# Substitutions in a minibinder against the copper resistance protein NlpE

The target is the copper resistance protein NlpE from Sphingomonadales; the chain used here may be only one domain of it.

Target sequence: MRLPATVSLITLAALAACQQAPTEPTAPVEPAATTAATAATPAPDGAHNSRNSVDWAGRYIGTLPCASCPGIDTVLTLADNGTYTLEETYREQAEGTMAPVTGKFTWSADGSIITLDDAADGAAYKVGEGQLSRLGEGGAEVTGAMARDYVLTKQG

Starting binder: QPLPKVTVFRNKKRPGEVDILLEKDGNAIIMTVKVNPDGSREVTAFAKSPFKISREDLKEIVKELKKEGLLPKNIPVDVISKDGKKTRMFINQ

Computed backbone of the complex, before any changes:
Amino acid sequence: MRLPATVSLITLAALAACQQAPTEPTAPVEPAATTAATAATPAPDGAHNSRNSVDWAGRYIGTLPCASCPGIDTVLTLADNGTYTLEETYREQAEGTMAPVTGKFTWSADGSIITLDDAADGAAYKVGEGQLSRLGEGGAEVTGAMARDYVLTKQG
Amino acid sequence: QPLPKVTVFRNKKRPGEVDILLEKDGNAIIMTVKVNPDGSREVTAFAKSPFKISREDLKEIVKELKKEGLLPKNIPVDVISKDGKKTRMFINQ
Repeated sequence: MRLPATVSLITLAALAACQQAPTEPTAPVEPAATTAATAATPAPDGAHNSRNSVDWAGRYIGTLPCASCPGIDTVLTLADNGTYTLEETYREQAEGTMAPVTGKFTWSADGSIITLDDAADGAAYKVGEGQLSRLGEGGAEVTGAMARDYVLTKQG
Repeated sequence: QPLPKVTVFRNKKRPGEVDILLEKDGNAIIMTVKVNPDGSREVTAFAKSPFKISREDLKEIVKELKKEGLLPKNIPVDVISKDGKKTRMFINQ
């Protein structure tokens, strides 16, 4: 199946932006910072999230969907120190090999998702056993016919 | 009538491009919306299997493109079905 269609232009009318937030931050800055923080917080939820239970560090490889090419060969390497390297190559495109990206990633509060920093556009992945599932904007999961196409598999 | 699921992907190293995955009834289509240097927009699409796009599907796509800032107003869109028929539609808010 080939990439068939080019559509010249898509436009949407923006209307009536009603913005009148008579909101104002008069909060008397009170450092009511209660030191109710419990020291040495216990294990997050019985120690069964991906961050603390999965061997997540390593090199992950997959070919992600591409509307304009046969696929995006993707290599994402996660280091124990919270850094990553992302390598992308758009197949069958001139200059399809993108410059490698390095940066830092952070874990979601529940330890199930990593999010790359702005150098990789905040790309997010759900972490599983030996695999990373690429999430869309806002953490949207791909759950249908192409779900497996958005999975990077741990090498080795 | 269930709405399609729309998932958006962006790569800033390819400026002016966004990928949109539309999933409905066990089928999927991936689209790339790209702004060309002359300011025009291209839409390229690929589907692993036949995919029919309804007006409701288009509304959901438009909603997501608005969030990405890629959709100006009132643009004609030619929708090509799996049988090759072209239908001209106008996307608005």

Every structure and every change in binding described here was computed by a model; none was measured in an experiment.

## A28P and F46M

The first design changed two strand residues of the binder. Ala28 packed on the target's Met146, and Phe46 packed on the target's Ala67 and Met146. Together, A28P and F46M probably improve binding, so both were carried forward. In the new model, Pro28 touched Ala145 as well as Met146, while Met46 kept only Ala67. The binder also shifted: its Arg10 now lay against Asp121, but its Lys12 lost a salt bridge with Asp118. These mixed gains and losses do not clearly explain the result.

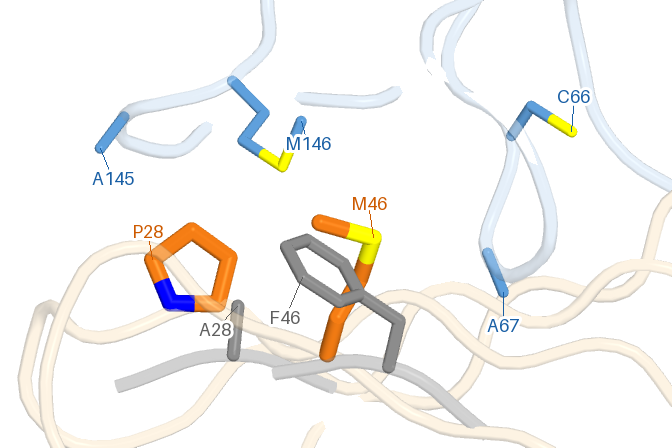
Close-up of A28P and F46M, with the old side chains in gray, the new ones in orange and the target's Cys66, Ala67, Ala145 and Met146 in blue. These views use one predicted model apiece and draw its polar contacts as dashes; the description keeps to bonds found in a majority of the models.

## K5V and P50V

Both positions lie in binder loops. The side chain of Lys5 hydrogen-bonded to the backbone of the target's Glu141; Pro50 had no lasting contact with the target. Predicted affinity for the K5V and P50V variant goes down, and the working design was kept. Neither valine found a stable partner on the target. Valine's side chain cannot hydrogen-bond, so the loss at position 5 may have contributed, although the binder also shifted.

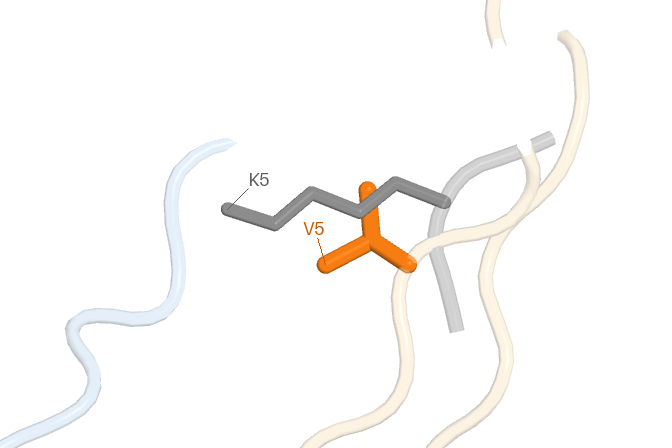
Close-up of K5V, where no target residue is close enough to be drawn.

## K13Q and K48M

Here two loop lysines of the binder were replaced. Lys13 formed a salt bridge with the target's Glu88 and packed on Met98, whereas Lys48 made only slight contact with the target's Gln20. Versus the working design, the K13Q and K48M variant is predicted to bind better, and it became the new working design. Gln13 packed on Met98 and Val101, and its side chain hydrogen-bonded to the backbone of Ala99. Met48 settled on Met146, a pairing of two greasy side chains that plausibly helped. Nearby, the binder's Asn11 now hydrogen-bonded to Glu88, and its Lys12 recovered the salt bridge with Asp118.

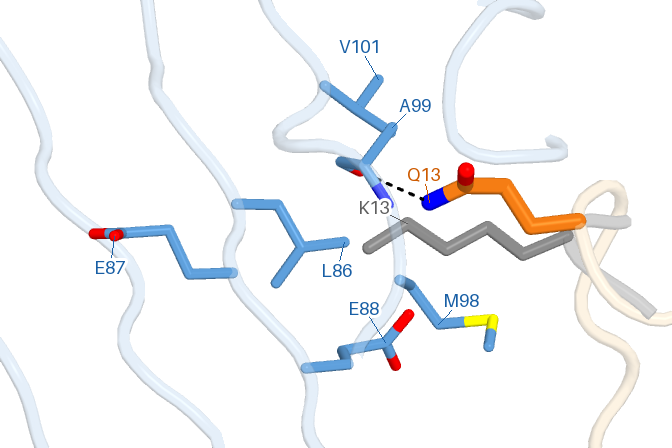
Close-up of K13Q with the target's Leu86, Glu87, Glu88, Met98, Ala99 and Val101.

## V8I and T32V

Val8 sits in the binder's first strand, where it packed on the target's Glu137 and paired with it backbone to backbone. Thr32, in the third strand, only grazed Ala67 and Ser68. If the binder is given V8I and T32V, it will likely bind the target worse; neither was kept. Ile8 held on to both of Val8's contacts, so the direct contacts at that position do not account for the drop. The pose did shift, and the binder's Met48 came away from Met146, which may have cost some greasy packing.

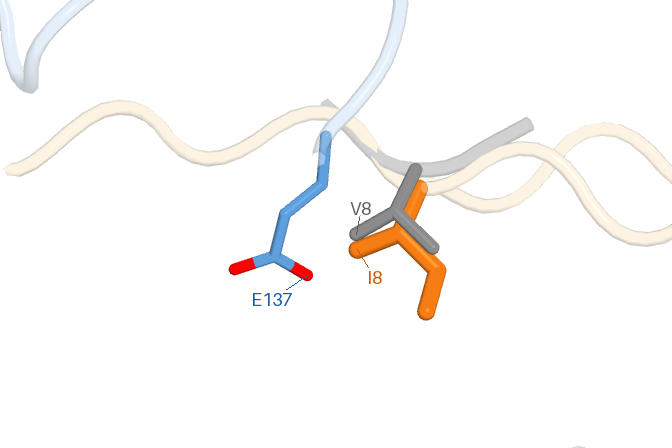
Close-up of V8I with the target's Glu137.

## V8P and L21V

Val8 was changed again, this time alongside Leu21, a second-strand residue of the binder that packed on the target's Val142 and Tyr150. The pair V8P and L21V probably impairs binding severely, and the working design stood. The model gave no trustworthy placement for this variant, so its contacts cannot be read. Proline is a poor fit where a strand must pair through its backbone, as Val8 did with Glu137, and that is one likely cause.

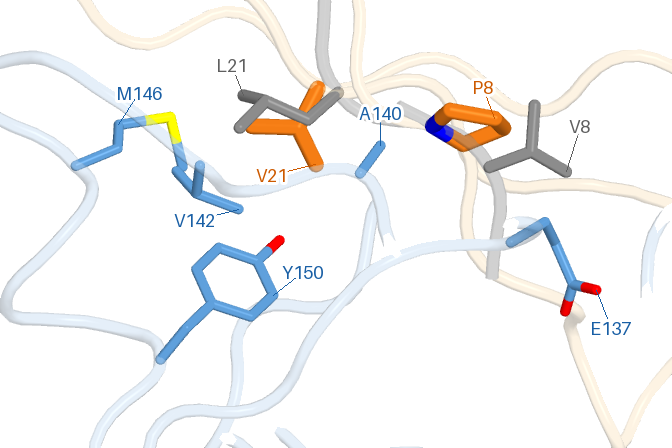
Close-up of V8P and L21V with the target's Glu137, Ala140, Val142, Met146 and Tyr150.

## R10E and Q13N

Arg10, in a binder loop, packed on the target's Glu137 and formed a salt bridge with it. Gln13 packed on Met98 and Val101 and hydrogen-bonded to the backbone of Ala99. Predicted affinity for the R10E and Q13N variant goes down sharply, and it was dropped. Glu10 ended up near Asp121 and Glu137, both negatively charged like itself, so repulsion is a likely contributor. Asn13 did gain a hydrogen bond to Glu88 and packed on Tyr90 and Met98, but Asn11 lost its own bond to Glu88.

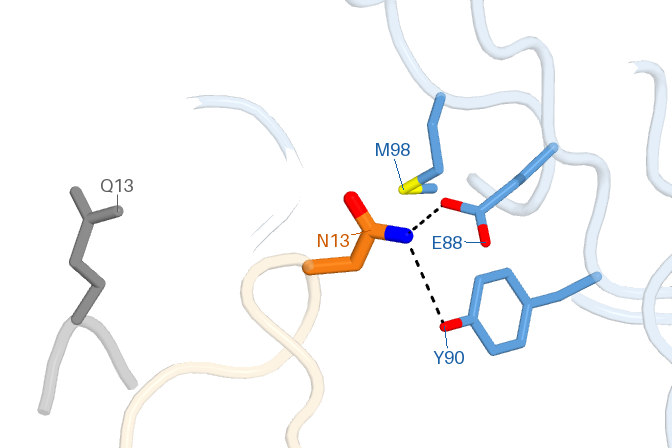
Close-up of Q13N with the target's Glu88, Tyr90 and Met98.

## R14F and T32V

Arg14, another loop residue of the binder, packed on the target's Tyr90 and Met98 and hydrogen-bonded to Gln93. Thr32 still made only light contact with Ala67 and Ser68. Versus the working design, the R14F and T32V variant is predicted to bind far worse, and it was not carried forward. Phe14 kept its packing on Tyr90 but lost Met98 and Gln93. A phenylalanine side chain cannot replace arginine's hydrogen bond, which may be part of the problem. Val32 touched the target as lightly as threonine had.

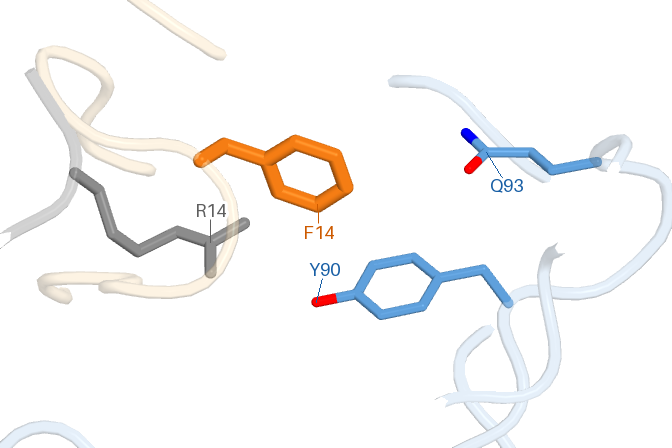
Close-up of R14F with the target's Tyr90 and Gln93.

## F9V, R10E and K12R

Phe9, in the binder's first strand, packed on the target's Arg134, Leu135, Gly136 and Tyr150. Arg10 held Glu137 by packing and a salt bridge, and Lys12 packed on Asp121 and formed a salt bridge with Asp118. If the binder is given F9V, R10E and K12R, it will likely bind the target far worse, so the working design remained. No dependable pose emerged, and the three effects cannot be separated. K12R preserves the positive charge; the smaller side chain at position 9 and the reversed charge at position 10 are the likelier suspects.

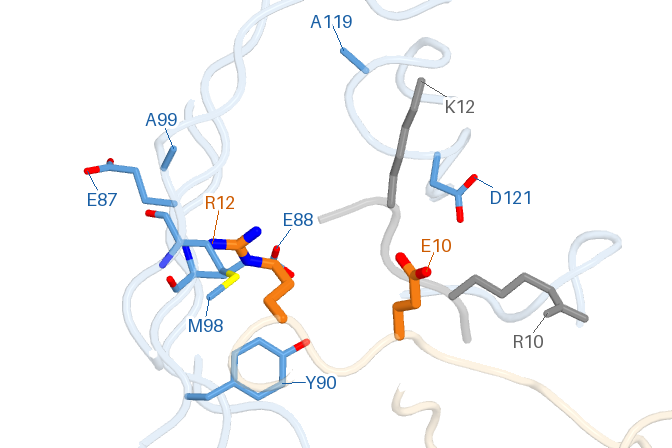
Close-up of R10E and K12R with the target's Glu87, Glu88, Tyr90, Met98, Ala99, Ala119 and Asp121.

## K5R, L21Q and M48F

In the working design, the binder's Lys5 hydrogen-bonded to the backbone of Glu141 and to Thr143 on the target. Leu21 packed on Val142 and Tyr150, and Met48 on Met146. The trio K5R, L21Q and M48F probably impairs binding, and none of it was kept. The binder adopted a different pose in which Arg5 only skimmed Glu141 and Thr143, Gln21 kept Tyr150 alone, and Phe48 had no stable contact. A polar glutamine in place of leucine probably suits this greasy patch less well.

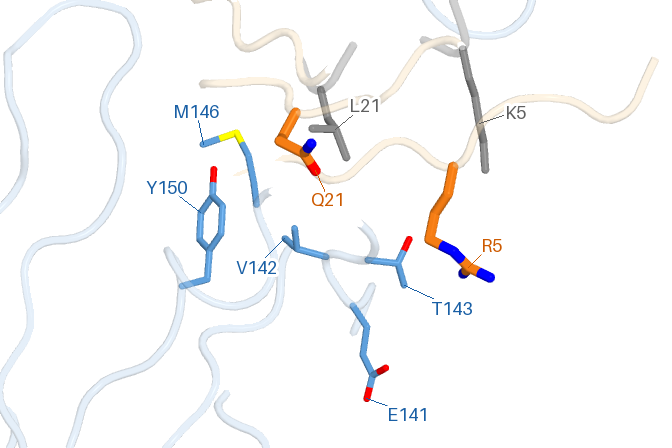
Close-up of K5R and L21Q with the target's Glu141, Val142, Thr143, Met146 and Tyr150.

## Q13Y and R14M

These neighboring loop residues of the binder both reached the target. Gln13 packed on Met98 and Val101 and hydrogen-bonded to the backbone of Ala99; Arg14 packed on Tyr90 and Met98 and hydrogen-bonded to Gln93. Predicted affinity for the Q13Y and R14M variant goes down, and the working design was retained. Tyr13 packed on Tyr90 and Met98, but Met14 had no lasting contact. Methionine lacks arginine's charge and hydrogen-bonding ability, which may explain part of the loss. Lys12 also gave up its salt bridge with Asp118 as the binder shifted.

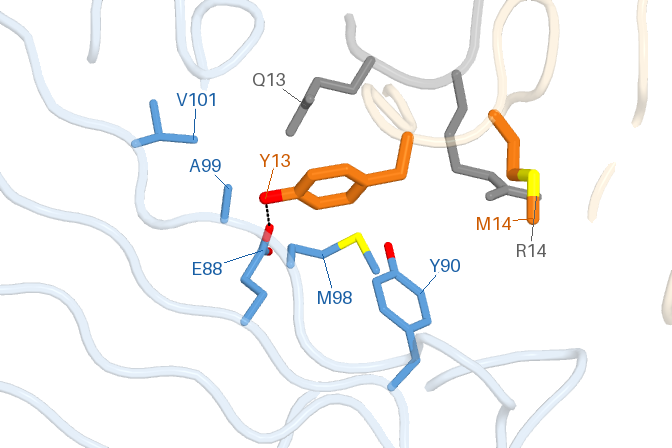
Close-up of Q13Y and R14M with the target's Glu88, Tyr90, Met98, Ala99 and Val101.

## F9Q and P28L

Phe9 still packed on the target's Arg134, Leu135, Gly136 and Tyr150, and Pro28 on Met146. Versus the working design, the F9Q and P28L variant is predicted to bind far worse, and it was set aside. The model could not place it reliably. Glutamine is polar and has no aromatic ring, so it is probably a poor substitute for Phe9, though the share due to P28L is unknown.

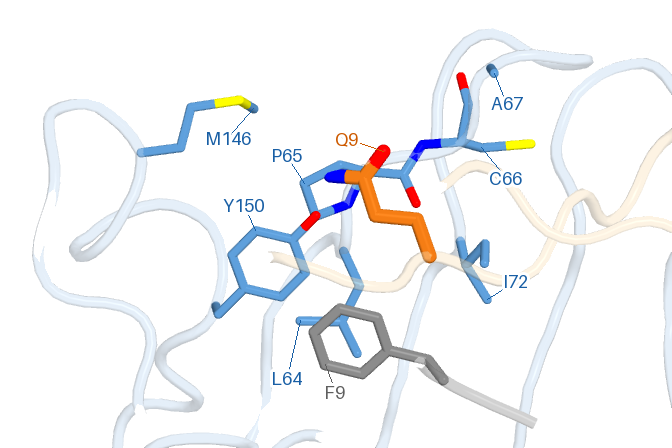
Close-up of F9Q with the target's Leu64, Pro65, Cys66, Ala67, Ile72, Met146 and Tyr150.

## T7I, I30V and M46R

All three residues lie in binder strands. Thr7 made faint contact with the target's Gly136, Ala140 and Val142. Ile30 packed on Pro65, Cys66, Ala67 and Met146, while Met46 had no lasting contact. If the binder is given T7I, I30V and M46R, it will likely bind the target far better, and the trio became part of the working design. Ile7 packed firmly on Ala140 and Val142, and Val30 kept Pro65 and Ala67. The side chain of Arg46 hydrogen-bonded to the backbone of Cys66 and Ala67, contacts methionine could not offer. That is a plausible source of the gain, but the three substitutions were not tested apart. Lys5 lost its hydrogen bond to Glu141 here, so that bond was not essential to the improvement.

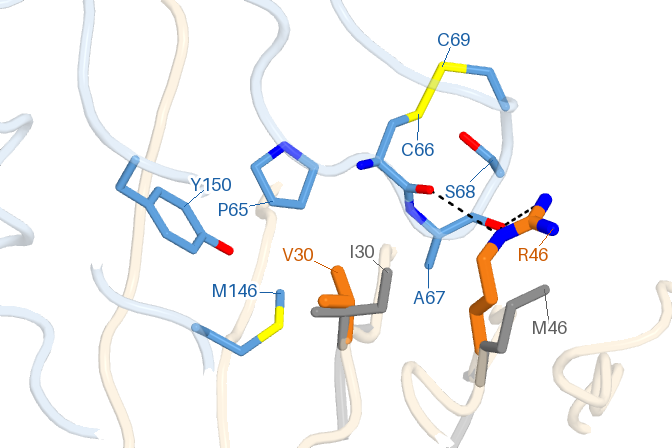
Close-up of I30V and M46R with the target's Pro65, Cys66, Ala67, Ser68, Cys69, Met146 and Tyr150.

## R10K, K12S and D19E

Arg10 retained its packing and salt bridge with the target's Glu137. Lys12 packed on Asp118 and Asp121, with a salt bridge to Asp118 and a side-chain hydrogen bond to its backbone. Asp19, in the second strand, barely met Ala67 and Ile72. The set R10K, K12S and D19E probably impairs binding, and the working design was left unchanged. Lys10 still packed on Glu137, and also on Asp121, but the salt bridge was gone. Ser12 packed on Ala120 and Asp121; being uncharged, it could not keep the salt bridge with Asp118, a likely cost. Glu19 remained a marginal contact.

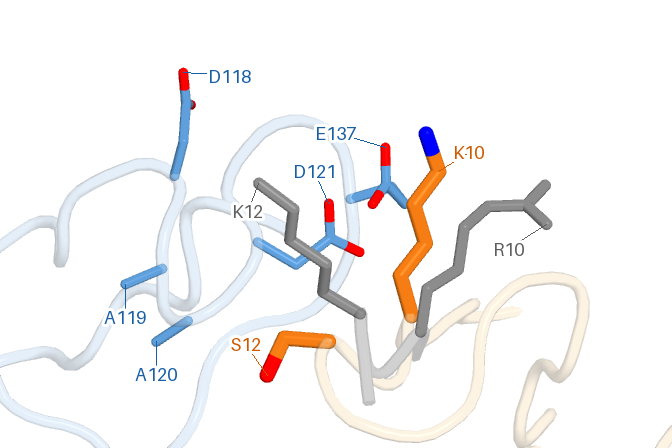
Close-up of R10K and K12S with the target's Asp118, Ala119, Ala120, Asp121 and Glu137.

## F9I and R14L

Phe9 packed on the target's Arg134, Leu135, Gly136 and Tyr150; Arg14 packed on Tyr90 and Met98 and hydrogen-bonded to Gln93. Predicted affinity for the F9I and R14L variant goes down by a large margin, and neither substitution was adopted. Again there was no pose to rely on. Isoleucine is greasy but not aromatic, and leucine cannot hydrogen-bond through its side chain, so either change could have contributed.

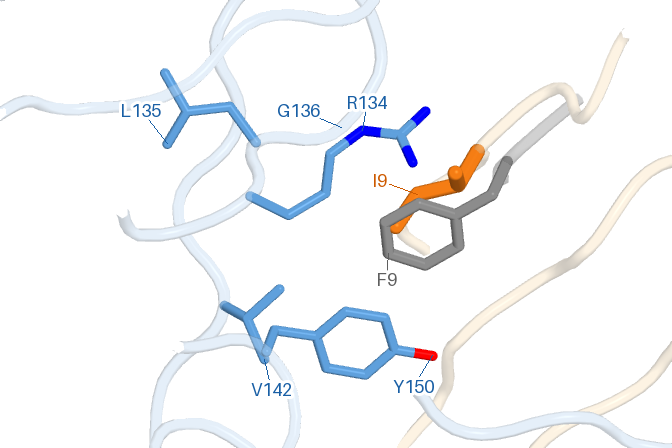
Close-up of F9I with the target's Arg134, Leu135, Gly136, Val142 and Tyr150.

## F9H and N11E

Phe9 made the same contacts as before, and the loop residue Asn11 hydrogen-bonded to the target's Glu88 and Tyr90. Versus the working design, the F9H and N11E variant is predicted to bind far worse, and it was rejected. The modelled pose was too uncertain to interpret. A glutamate at position 11 would probably be repelled by Glu88, while histidine is more polar than phenylalanine.

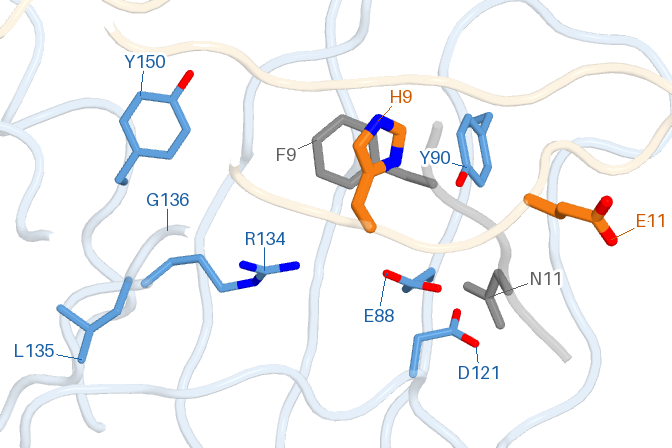
Close-up of F9H and N11E with the target's Glu88, Tyr90, Asp121, Arg134, Leu135, Gly136 and Tyr150.

## The final design

The best design was the one that gained T7I, I30V and M46R on top of A28P, K13Q and K48M. It is predicted to bind far better than the starting binder.

Final binder: QPLPKVIVFRNKQRPGEVDILLEKDGNPIVMTVKVNPDGSREVTARAMSPFKISREDLKEIVKELKKEGLLPKNIPVDVISKDGKKTRMFINQ

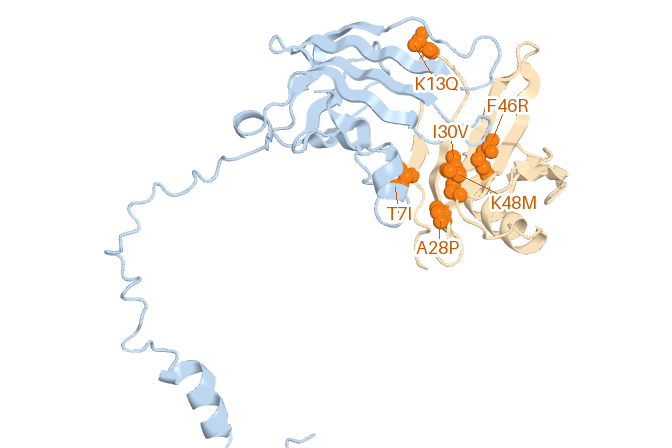
The whole final complex, with the target in pale blue, the binder in pale orange and the side chains that differ from the start as orange spheres.

## What this target wants from a binder

The predictions favor a large aromatic residue at binder position 9, against Arg134, Leu135, Gly136 and Tyr150. Valine, glutamine, isoleucine and histidine there all appeared in designs that fared far worse, though always with other substitutions. Position 8 pairs with Glu137 through its backbone, and proline looks risky there.

The target's acidic residues favor positive charge opposite them: arginine at position 10 for Glu137 and lysine at position 12 for Asp118. Glutamate at position 10 or 11 is best avoided. Asn11 suits Glu88 and Tyr90, Gln13 suits the Met98 to Val101 stretch, and Arg14 both packs and hydrogen-bonds. Phenylalanine, methionine and leucine at position 14 all came in weaker designs.

Around Ala140, Val142, Met146 and Tyr150, greasy side chains fit best: isoleucine at 7, leucine at 21, proline at 28 and methionine at 48. Near Cys66 and Ala67, valine at 30 and a hydrogen-bonding arginine at 46 belong to the best design. Because most substitutions were tested in groups, their individual contributions remain uncertain.